# Nanobody Edits Against a Dinitrogenase Iron-Molybdenum Cofactor Biosynthesis Domain

The target is a dinitrogenase iron-molybdenum cofactor biosynthesis domain-containing protein from Bradyrhizobium.

Target sequence: MKIDSTTFGTITIDGKTYEHDVVVRLSGEIVKRKKKLSKKLHGTSHVLSEDEARFLFERGCDQVVIGSGQMGNVHLSPEAEAYFERKGCEVLLKPTPEAIQMFNRSRARRIGLFHVTC

Starting nanobody, numbered sequentially along the chain: QVQLQESGGGSVQAGGSLTLSCAASGYENGGYVDGWFRQAPGKENEGVAAILNDLPLMTYADSVKGRFTISRDNAKDTVYLRMNSLKPEDTAIYYCASKNVSLRPTKPKFYWGQGTQVTVSS

In silico complex, binder last:
Amino acid sequence: MKIDSTTFGTITIDGKTYEHDVVVRLSGEIVKRKKKLSKKLHGTSHVLSEDEARFLFERGCDQVVIGSGQMGNVHLSPEAEAYFERKGCEVLLKPTPEAIQMFNRSRARRIGLFHVTC
Amino acid sequence: QVQLQESGGGSVQAGGSLTLSCAASGYENGGYVDGWFRQAPGKENEGVAAILNDLPLMTYADSVKGRFTISRDNAKDTVYLRMNSLKPEDTAIYYCASKNVSLRPTKPKFYWGQGTQVTVSS
């Protein structure tokens, strides 16, 4: 699977264009990001909550690659960071254009979260 | 503290070209992403283009791809938006923005310029 490109508001994966934030599961399945899990706790989807981290994590995951947006607005809450650390899952967080390159180059068992609107 | 000063706005006929400049000062160590946003009357602010200052990675809004080009002169700390094939719907106030993406602040914020008006008449 390959992440092809991103624009303000979109991401294209295996030739399909999504107009929202996406999660790429270990299997390669593409699902919609559950922004409410962060907004409910922190008032914004730019601070990733522990609840959203639990939603993202899958057993067997070595890496979570996070595209933080075109301007890099998303960051982990301390609780989300601690959660991935306890799970032994490396977090790679970069602006989305850079994060898709990291995701494509990675040889680890990885999941992805890609923020695309900002 | 980052300060941003836009220039190059003005009025043009449809099909014309303009180049916006954003002179930046006060960058700290680390990587930045610089970008352009625009706001037309009665519309939400929208992202137009962004560029990382350390890598040749650019992104655009679909509505401007192929017509607009973002670039950066690292020696001058200046970001440009070359706008070709302008349309009346490109009429807006254009804002330069910058964010240090090496930081993990508890209160993240953008730095914004004052804006420059672009008017495209048919």

Every structure and every effect on binding described here is a computed prediction, not a measurement.

## G35V+L52K

In the starting nanobody, the first incumbent, Gly35 of CDR1 grazes target Met71, and Leu52 of CDR2 rests against target Glu98. The edited design ranks far lower and has no reliable placement on the target. Lysine might seem a natural partner for glutamate, but any benefit may be outweighed by crowding from valine where glycine had no side chain.

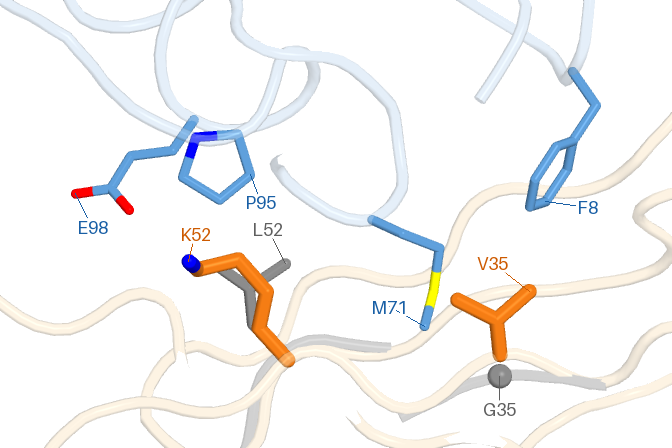
G35V+L52K overlaid on the incumbent's pose near target Met71 and Glu98, with old side chains gray, new ones orange and target residues blue. Here and below, any dashes link polar atoms that lie close in one sampled model; only those that persist from model to model count as bonds in the text.

## T59M+P108H

Thr59 in CDR2 hydrogen-bonds to the target's Thr6 backbone and Gln70, and also contacts its Phe8 and Pro97. Pro108 in CDR3 lies against target His75. The result is a large predicted loss, with no dependable pose. Methionine lacks threonine's hydroxyl and histidine lacks proline's backbone restraint, so either edit could be responsible.

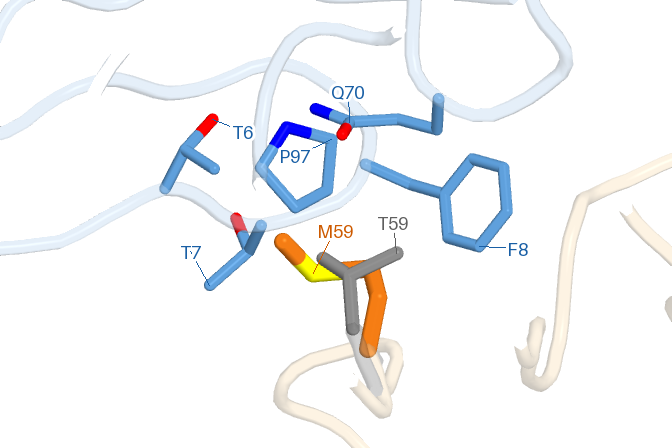
T59M beside target Thr6, Phe8, Gln70 and Pro97.

## T59I+R104I

Isoleucine replaces the hydrogen-bonding Thr59 and also Arg104, a CDR3 residue that brushes target Glu81. Predicted binding is weaker. Ile59 touches the target's Thr6, Thr7, Phe8, Gln70 and Pro97 but makes neither hydrogen bond, while Ile104 has no lasting contact. Nonpolar packing apparently fails to repay the polar interactions given up.

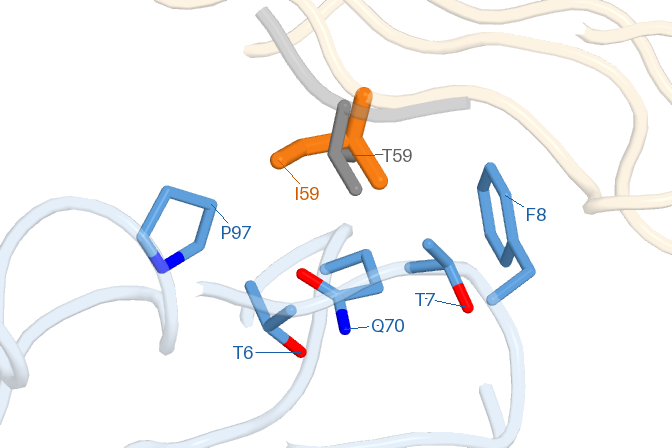
T59I among target Thr6, Thr7, Phe8, Gln70 and Pro97.

## V33I+G35L

Both edits enlarge CDR1 residues near target Met71, which Val33 touches firmly and Gly35 lightly. The design is far inferior by the score, and its position on the target is uncertain. Methionine generally welcomes hydrophobic neighbors, but there may be too little room here for the added carbon.

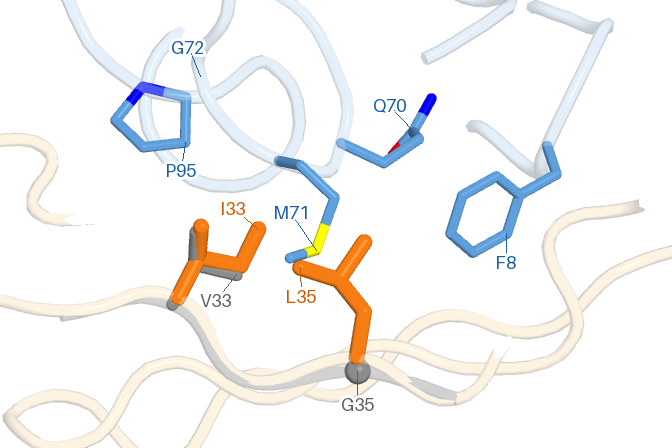
V33I+G35L overlaid on the incumbent's pose near target Phe8, Met71 and Pro95.

## L55Y+L57M

These CDR2 leucines share a patch of target helix: Leu55 meets Glu98, and Leu57 spans Pro97, Glu98 and Gln101. The modelled interaction gets weaker. Met57 keeps the same partners, but Tyr55 makes no consistent contact. The loss at 55 is a plausible cause, although flexible methionine may also fit less snugly.

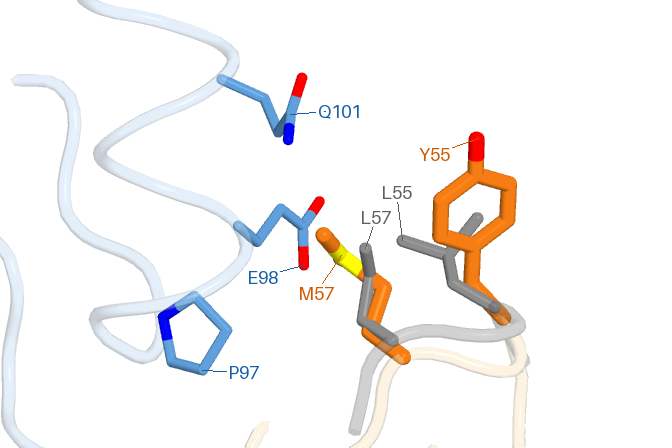
L55Y+L57M beside target Pro97, Glu98 and Gln101.

## T59Y+F110Q

Thr59 supplies hydrogen bonds to target Thr6 and Gln70, while Phe110 in CDR3 covers target Met71 and Asn73. Editing both brings a large predicted loss and leaves no credible pose. Tyrosine has a hydroxyl, but carries it much farther from the backbone than threonine does, and glutamine offers the target's methionine a less hydrophobic partner.

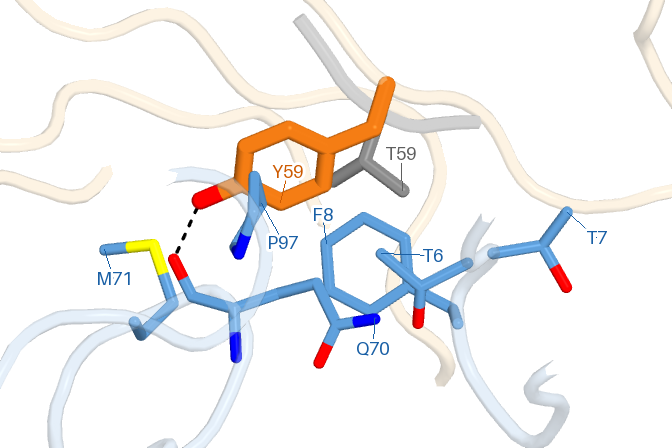
T59Y near target Thr6, Phe8, Gln70 and Pro97.

## A50L+T59N

Ala50 in CDR2 contacts target Phe8, as does the hydrogen-bonding Thr59. This design ranks far below the incumbent, without a trustworthy arrangement of the two proteins. Leucine may crowd the aromatic ring, and asparagine, though polar, may not reproduce threonine's bonding geometry.

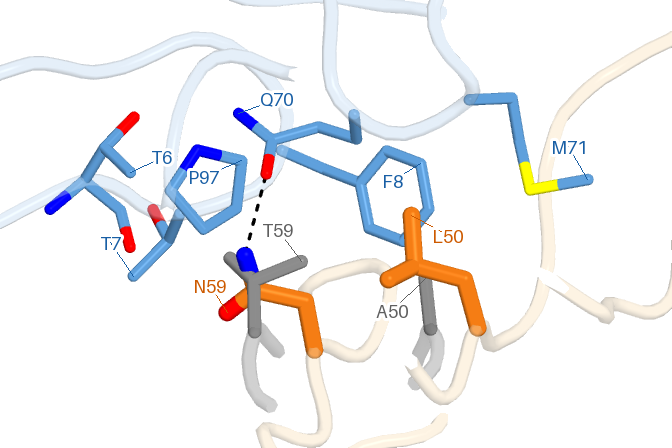
A50L+T59N around target Thr6, Phe8, Gln70 and Pro97.

## A50I+R104M

Here the edits replace Ala50, next to target Phe8, and Arg104, at the margin of target Glu81. Predicted binding is much weaker. Ile50 reaches the target's Phe8, Gln70 and Met71, while Met104 has no regular partner. Despite some new contacts elsewhere, the nanobody's Thr59 loses its hydrogen bond to target Thr6 and its contact with target Phe8 and Pro97. Extra bulk at 50 seems to gain contacts by disturbing a neighbor.

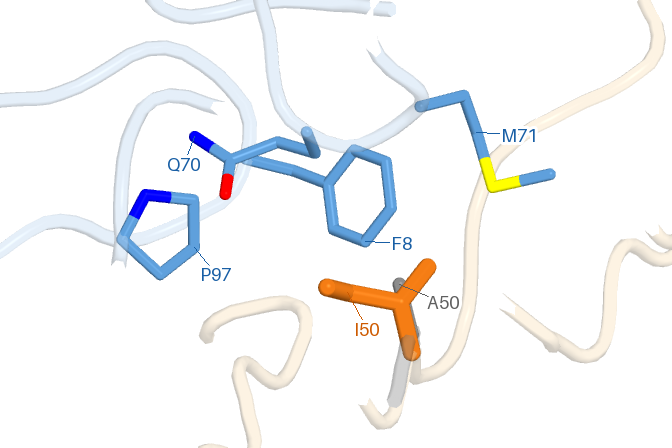
A50I beside target Phe8, Gln70, Met71 and Pro97.

## D34L+L57Y

Asp34 in CDR1 only skims target Met71, whereas Leu57 sits against target Pro97, Glu98 and Gln101. By the score, the design is far inferior, and no convincing complex emerges. Tyrosine may be too large for the helix patch, or aspartate may help shape CDR1; the paired edits leave this unresolved.

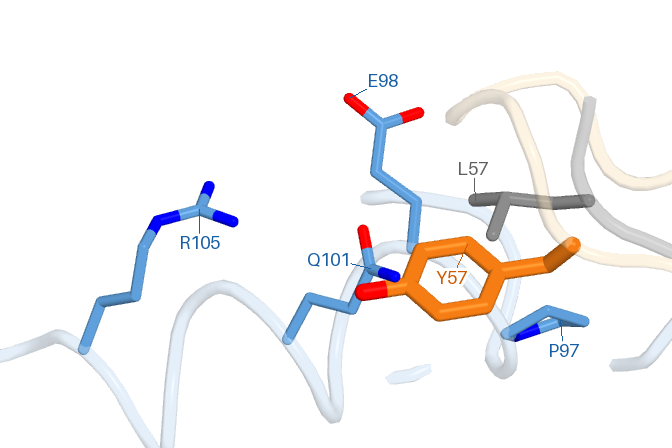
L57Y overlaid on the incumbent's pose near target Pro97, Glu98, Gln101 and Arg105.

## G35W+V101M

Gly35 lies just within reach of target Met71, and Val101 in CDR3 touches target Pro95. The modelled interaction gets much weaker, with no well-defined pose. As with valine and leucine, a side chain at 35 accompanies a steep decline. This suggests a shortage of space, though each case includes another edit.

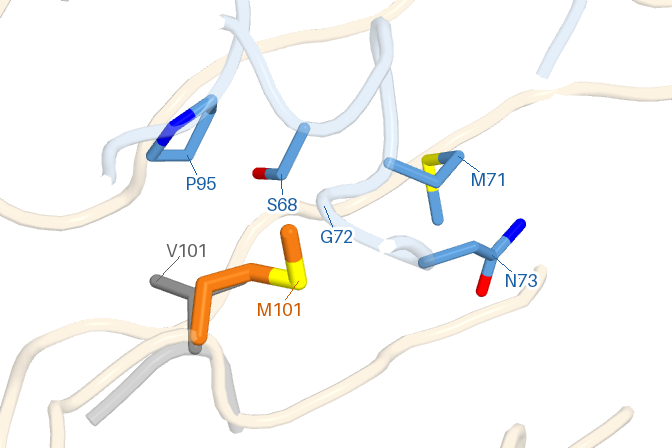
V101M overlaid on the incumbent's pose near target Met71, Gly72, Asn73 and Pro95.

## L55M+L57T

The edits replace Leu55, against target Glu98, and Leu57, across target Pro97, Glu98 and Gln101. A large predicted loss follows. Met55 preserves the contact with Glu98, but Thr57 reaches only Pro97. Threonine is probably too short to cover the helix surface, and a new contact between nanobody Phe37 and target Cys118 does not compensate.

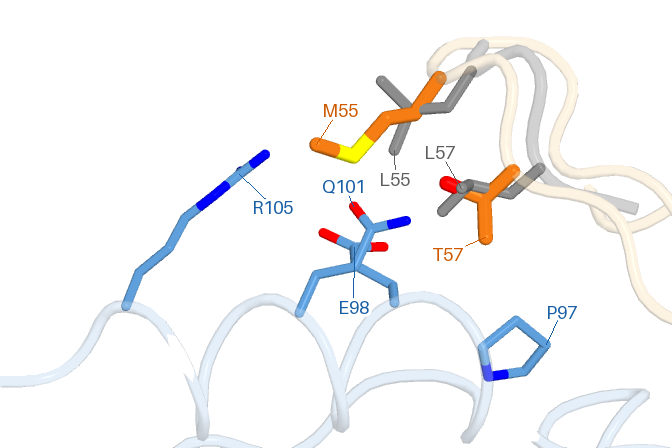
L55M+L57T beside target Pro97, Glu98 and Gln101.

## T59I+P108D

Isoleucine again replaces the hydrogen-bonding Thr59, now with aspartate in place of Pro108, the neighbor of target His75. The design ranks lower. Ile59 contacts target Phe8, Gln70 and Pro97 without hydrogen bonds, and Asp108 disengages from the target. Isoleucine's branched, threonine-like shape may explain why the pose survives, while the missing hydroxyl and proline contact could explain the cost.

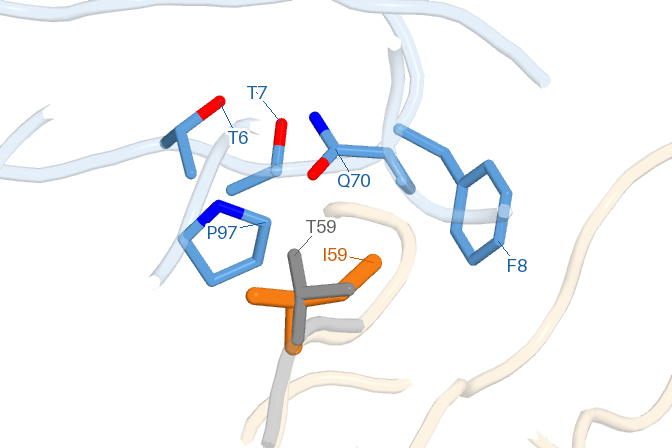
T59I near target Thr6, Phe8, Gln70 and Pro97.

## T59Q+R104Y

Thr59, bonded to target Thr6 and Gln70, becomes glutamine, and Arg104, loosely beside target Glu81, becomes tyrosine. Predicted binding is far weaker, and the nanobody finds no reliable position. Glutamine can form hydrogen bonds, but its length may misplace them. The lost charge at 104 could contribute too.

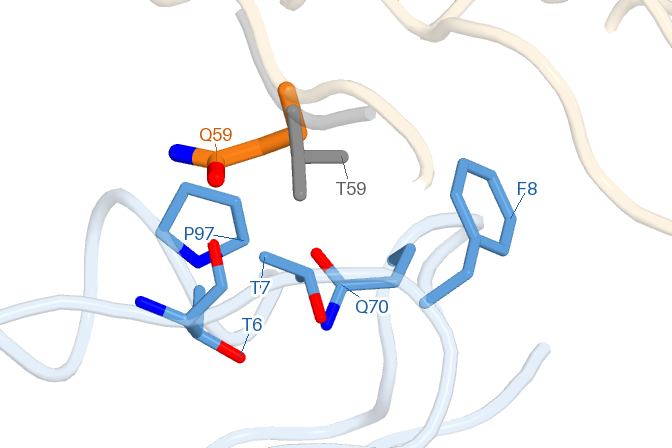
T59Q near target Thr6, Phe8, Gln70 and Pro97.

## K99T+F110V

Both CDR3 residues face one target loop, Lys99 touching Gly72 and Asn73, and Phe110 touching Met71 and Asn73. The design is superior by the score and becomes the incumbent. Thr99 contacts target Met71 and hydrogen-bonds to its backbone, while Val110 only grazes target Asn73. The nanobody's Val101, Lys107 and Pro108 gain contacts with target Gly72, His75 and Asn73, respectively. The smaller side chains may together let CDR3 settle closer to the loop.

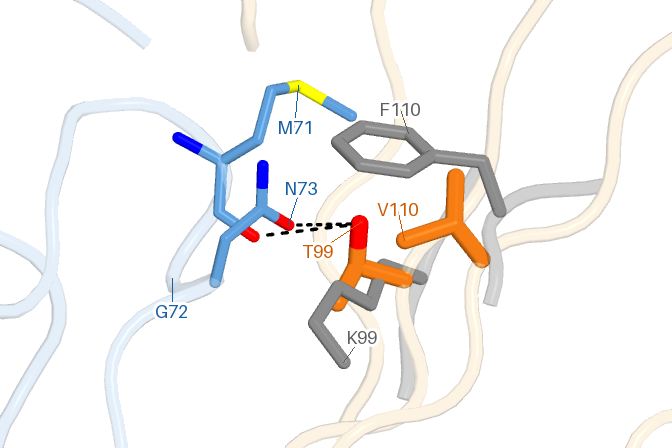
K99T+F110V against target Met71, Gly72 and Asn73.

## L52T+T106G

In the new incumbent, Leu52 only brushes target Pro95 and Glu98, and Thr106 in CDR3 is in faint contact with target His75. The edits yield a predicted gain, and both are carried forward. Thr52 has no persistent contact, and Gly106 stays at the edge of His75. Nanobody Ala50 gains target Gln70, but Leu55 loses target Glu98 and Thr59 loses target Phe8. These contacts do not readily explain the gain.

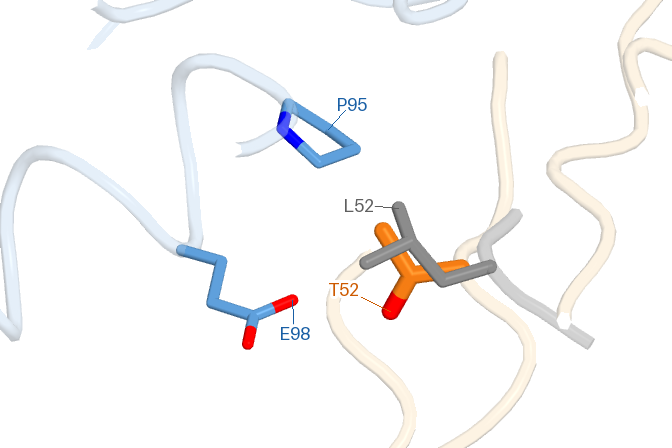
L52T near target Pro95 and Glu98.

## G30E+V110M

Gly30 in CDR1 has no regular contact with the target, and Val110 just reaches target Asn73. The modelled interaction gets stronger, so this design takes over as incumbent. Glu30 remains out of contact, while Met110 settles against target Met71, plausibly restoring hydrophobic cover with a flexible chain. Nanobody Thr52 now touches target Pro97 and Glu98 and hydrogen-bonds to the latter. Meanwhile, Val101 leaves target Pro95, and Arg104 loses a hydrogen bond to the backbone of target Val91. Neither edit can be credited alone.

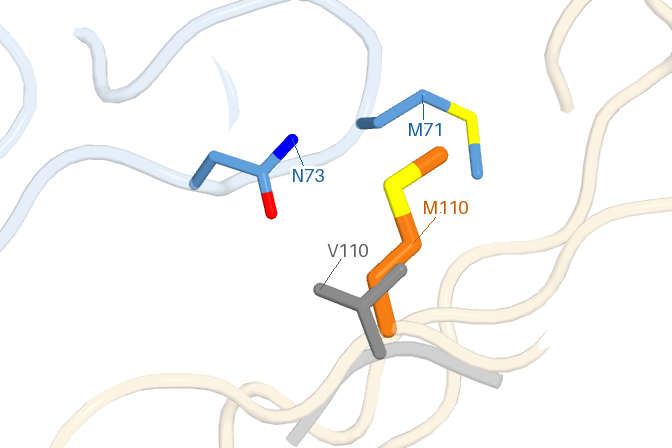
V110M beside target Met71 and Asn73.

## L57W+S98R

Leu57 still spans target Pro97, Glu98 and Gln101, while nanobody Ser98 lightly touches target Met71. The design ranks far lower, and the incumbent stands. Trp57 keeps leucine's partners, and Arg98 remains marginal. Nanobody Thr59 recovers its contact with target Phe8 and its hydrogen bond to target Thr6, but Thr52 loses target Pro97 and Glu98, hydrogen bond included. The bulky indole may push that part of CDR2 off the helix, though arginine could also be disruptive.

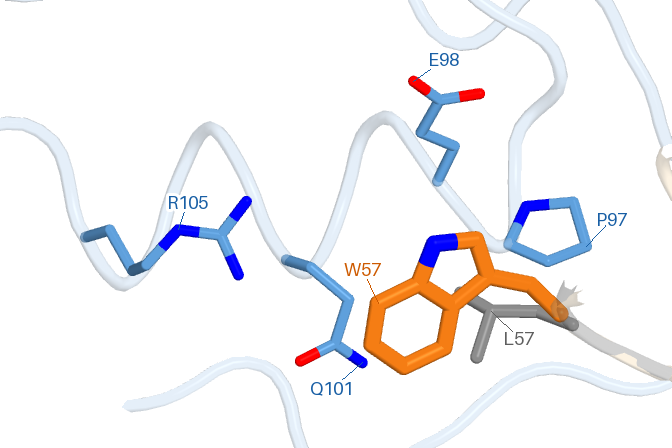
L57W beside target Pro97, Glu98, Gln101 and Arg105.

## The final design and what the target favors

The best design carries G30E+L52T+K99T+T106G+F110M. It ranks far above the starting nanobody, and its interface is predicted with confidence.

Final sequence: QVQLQESGGGSVQAGGSLTLSCAASGYENEGYVDGWFRQAPGKENEGVAAITNDLPLMTYADSVKGRFTISRDNAKDTVYLRMNSLKPEDTAIYYCASTNVSLRPGKPKMYWGQGTQVTVSS

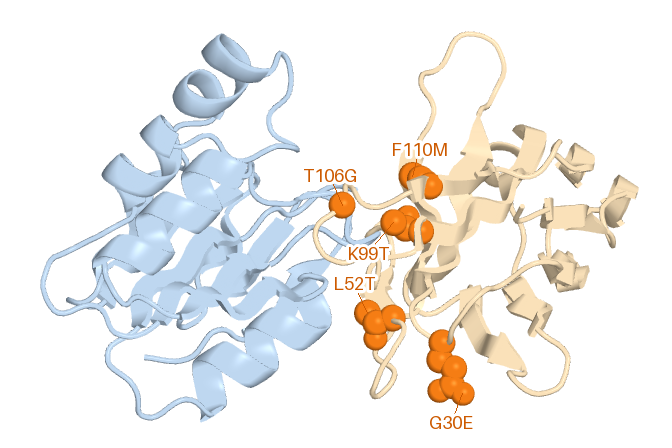
The final complex, with the target pale blue, the nanobody pale orange and the side chains that differ from the start as orange spheres.

The predictions favor closely fitted hydrophobic residues around the target's Phe8 and Met71. Nanobody Phe37 touches both, Ala50 meets Phe8, and Val33 and Met110 meet Met71. Beside them, the nanobody's Tyr60 forms a backbone-to-backbone hydrogen bond with Phe8.

Short polar side chains suit nanobody positions 52, 59 and 99, where threonines hydrogen-bond to target Glu98, Gln70 and the Met71 backbone, respectively. Leucines at 55 and 57 suit the target helix around Glu98. In CDR3, Val101, Lys107 and Pro108 line the target loop from Gly72 to His75, and Arg104 forms a salt bridge with target Glu81.

The predictions disfavor added bulk at nanobody positions 35 and 50, aromatic or short replacements for Leu57, and every tested substitute for Thr59. Because the edits come in pairs, these preferences remain inferences, but they point toward compact, well-placed side chains and away from bulk added merely to gain contact.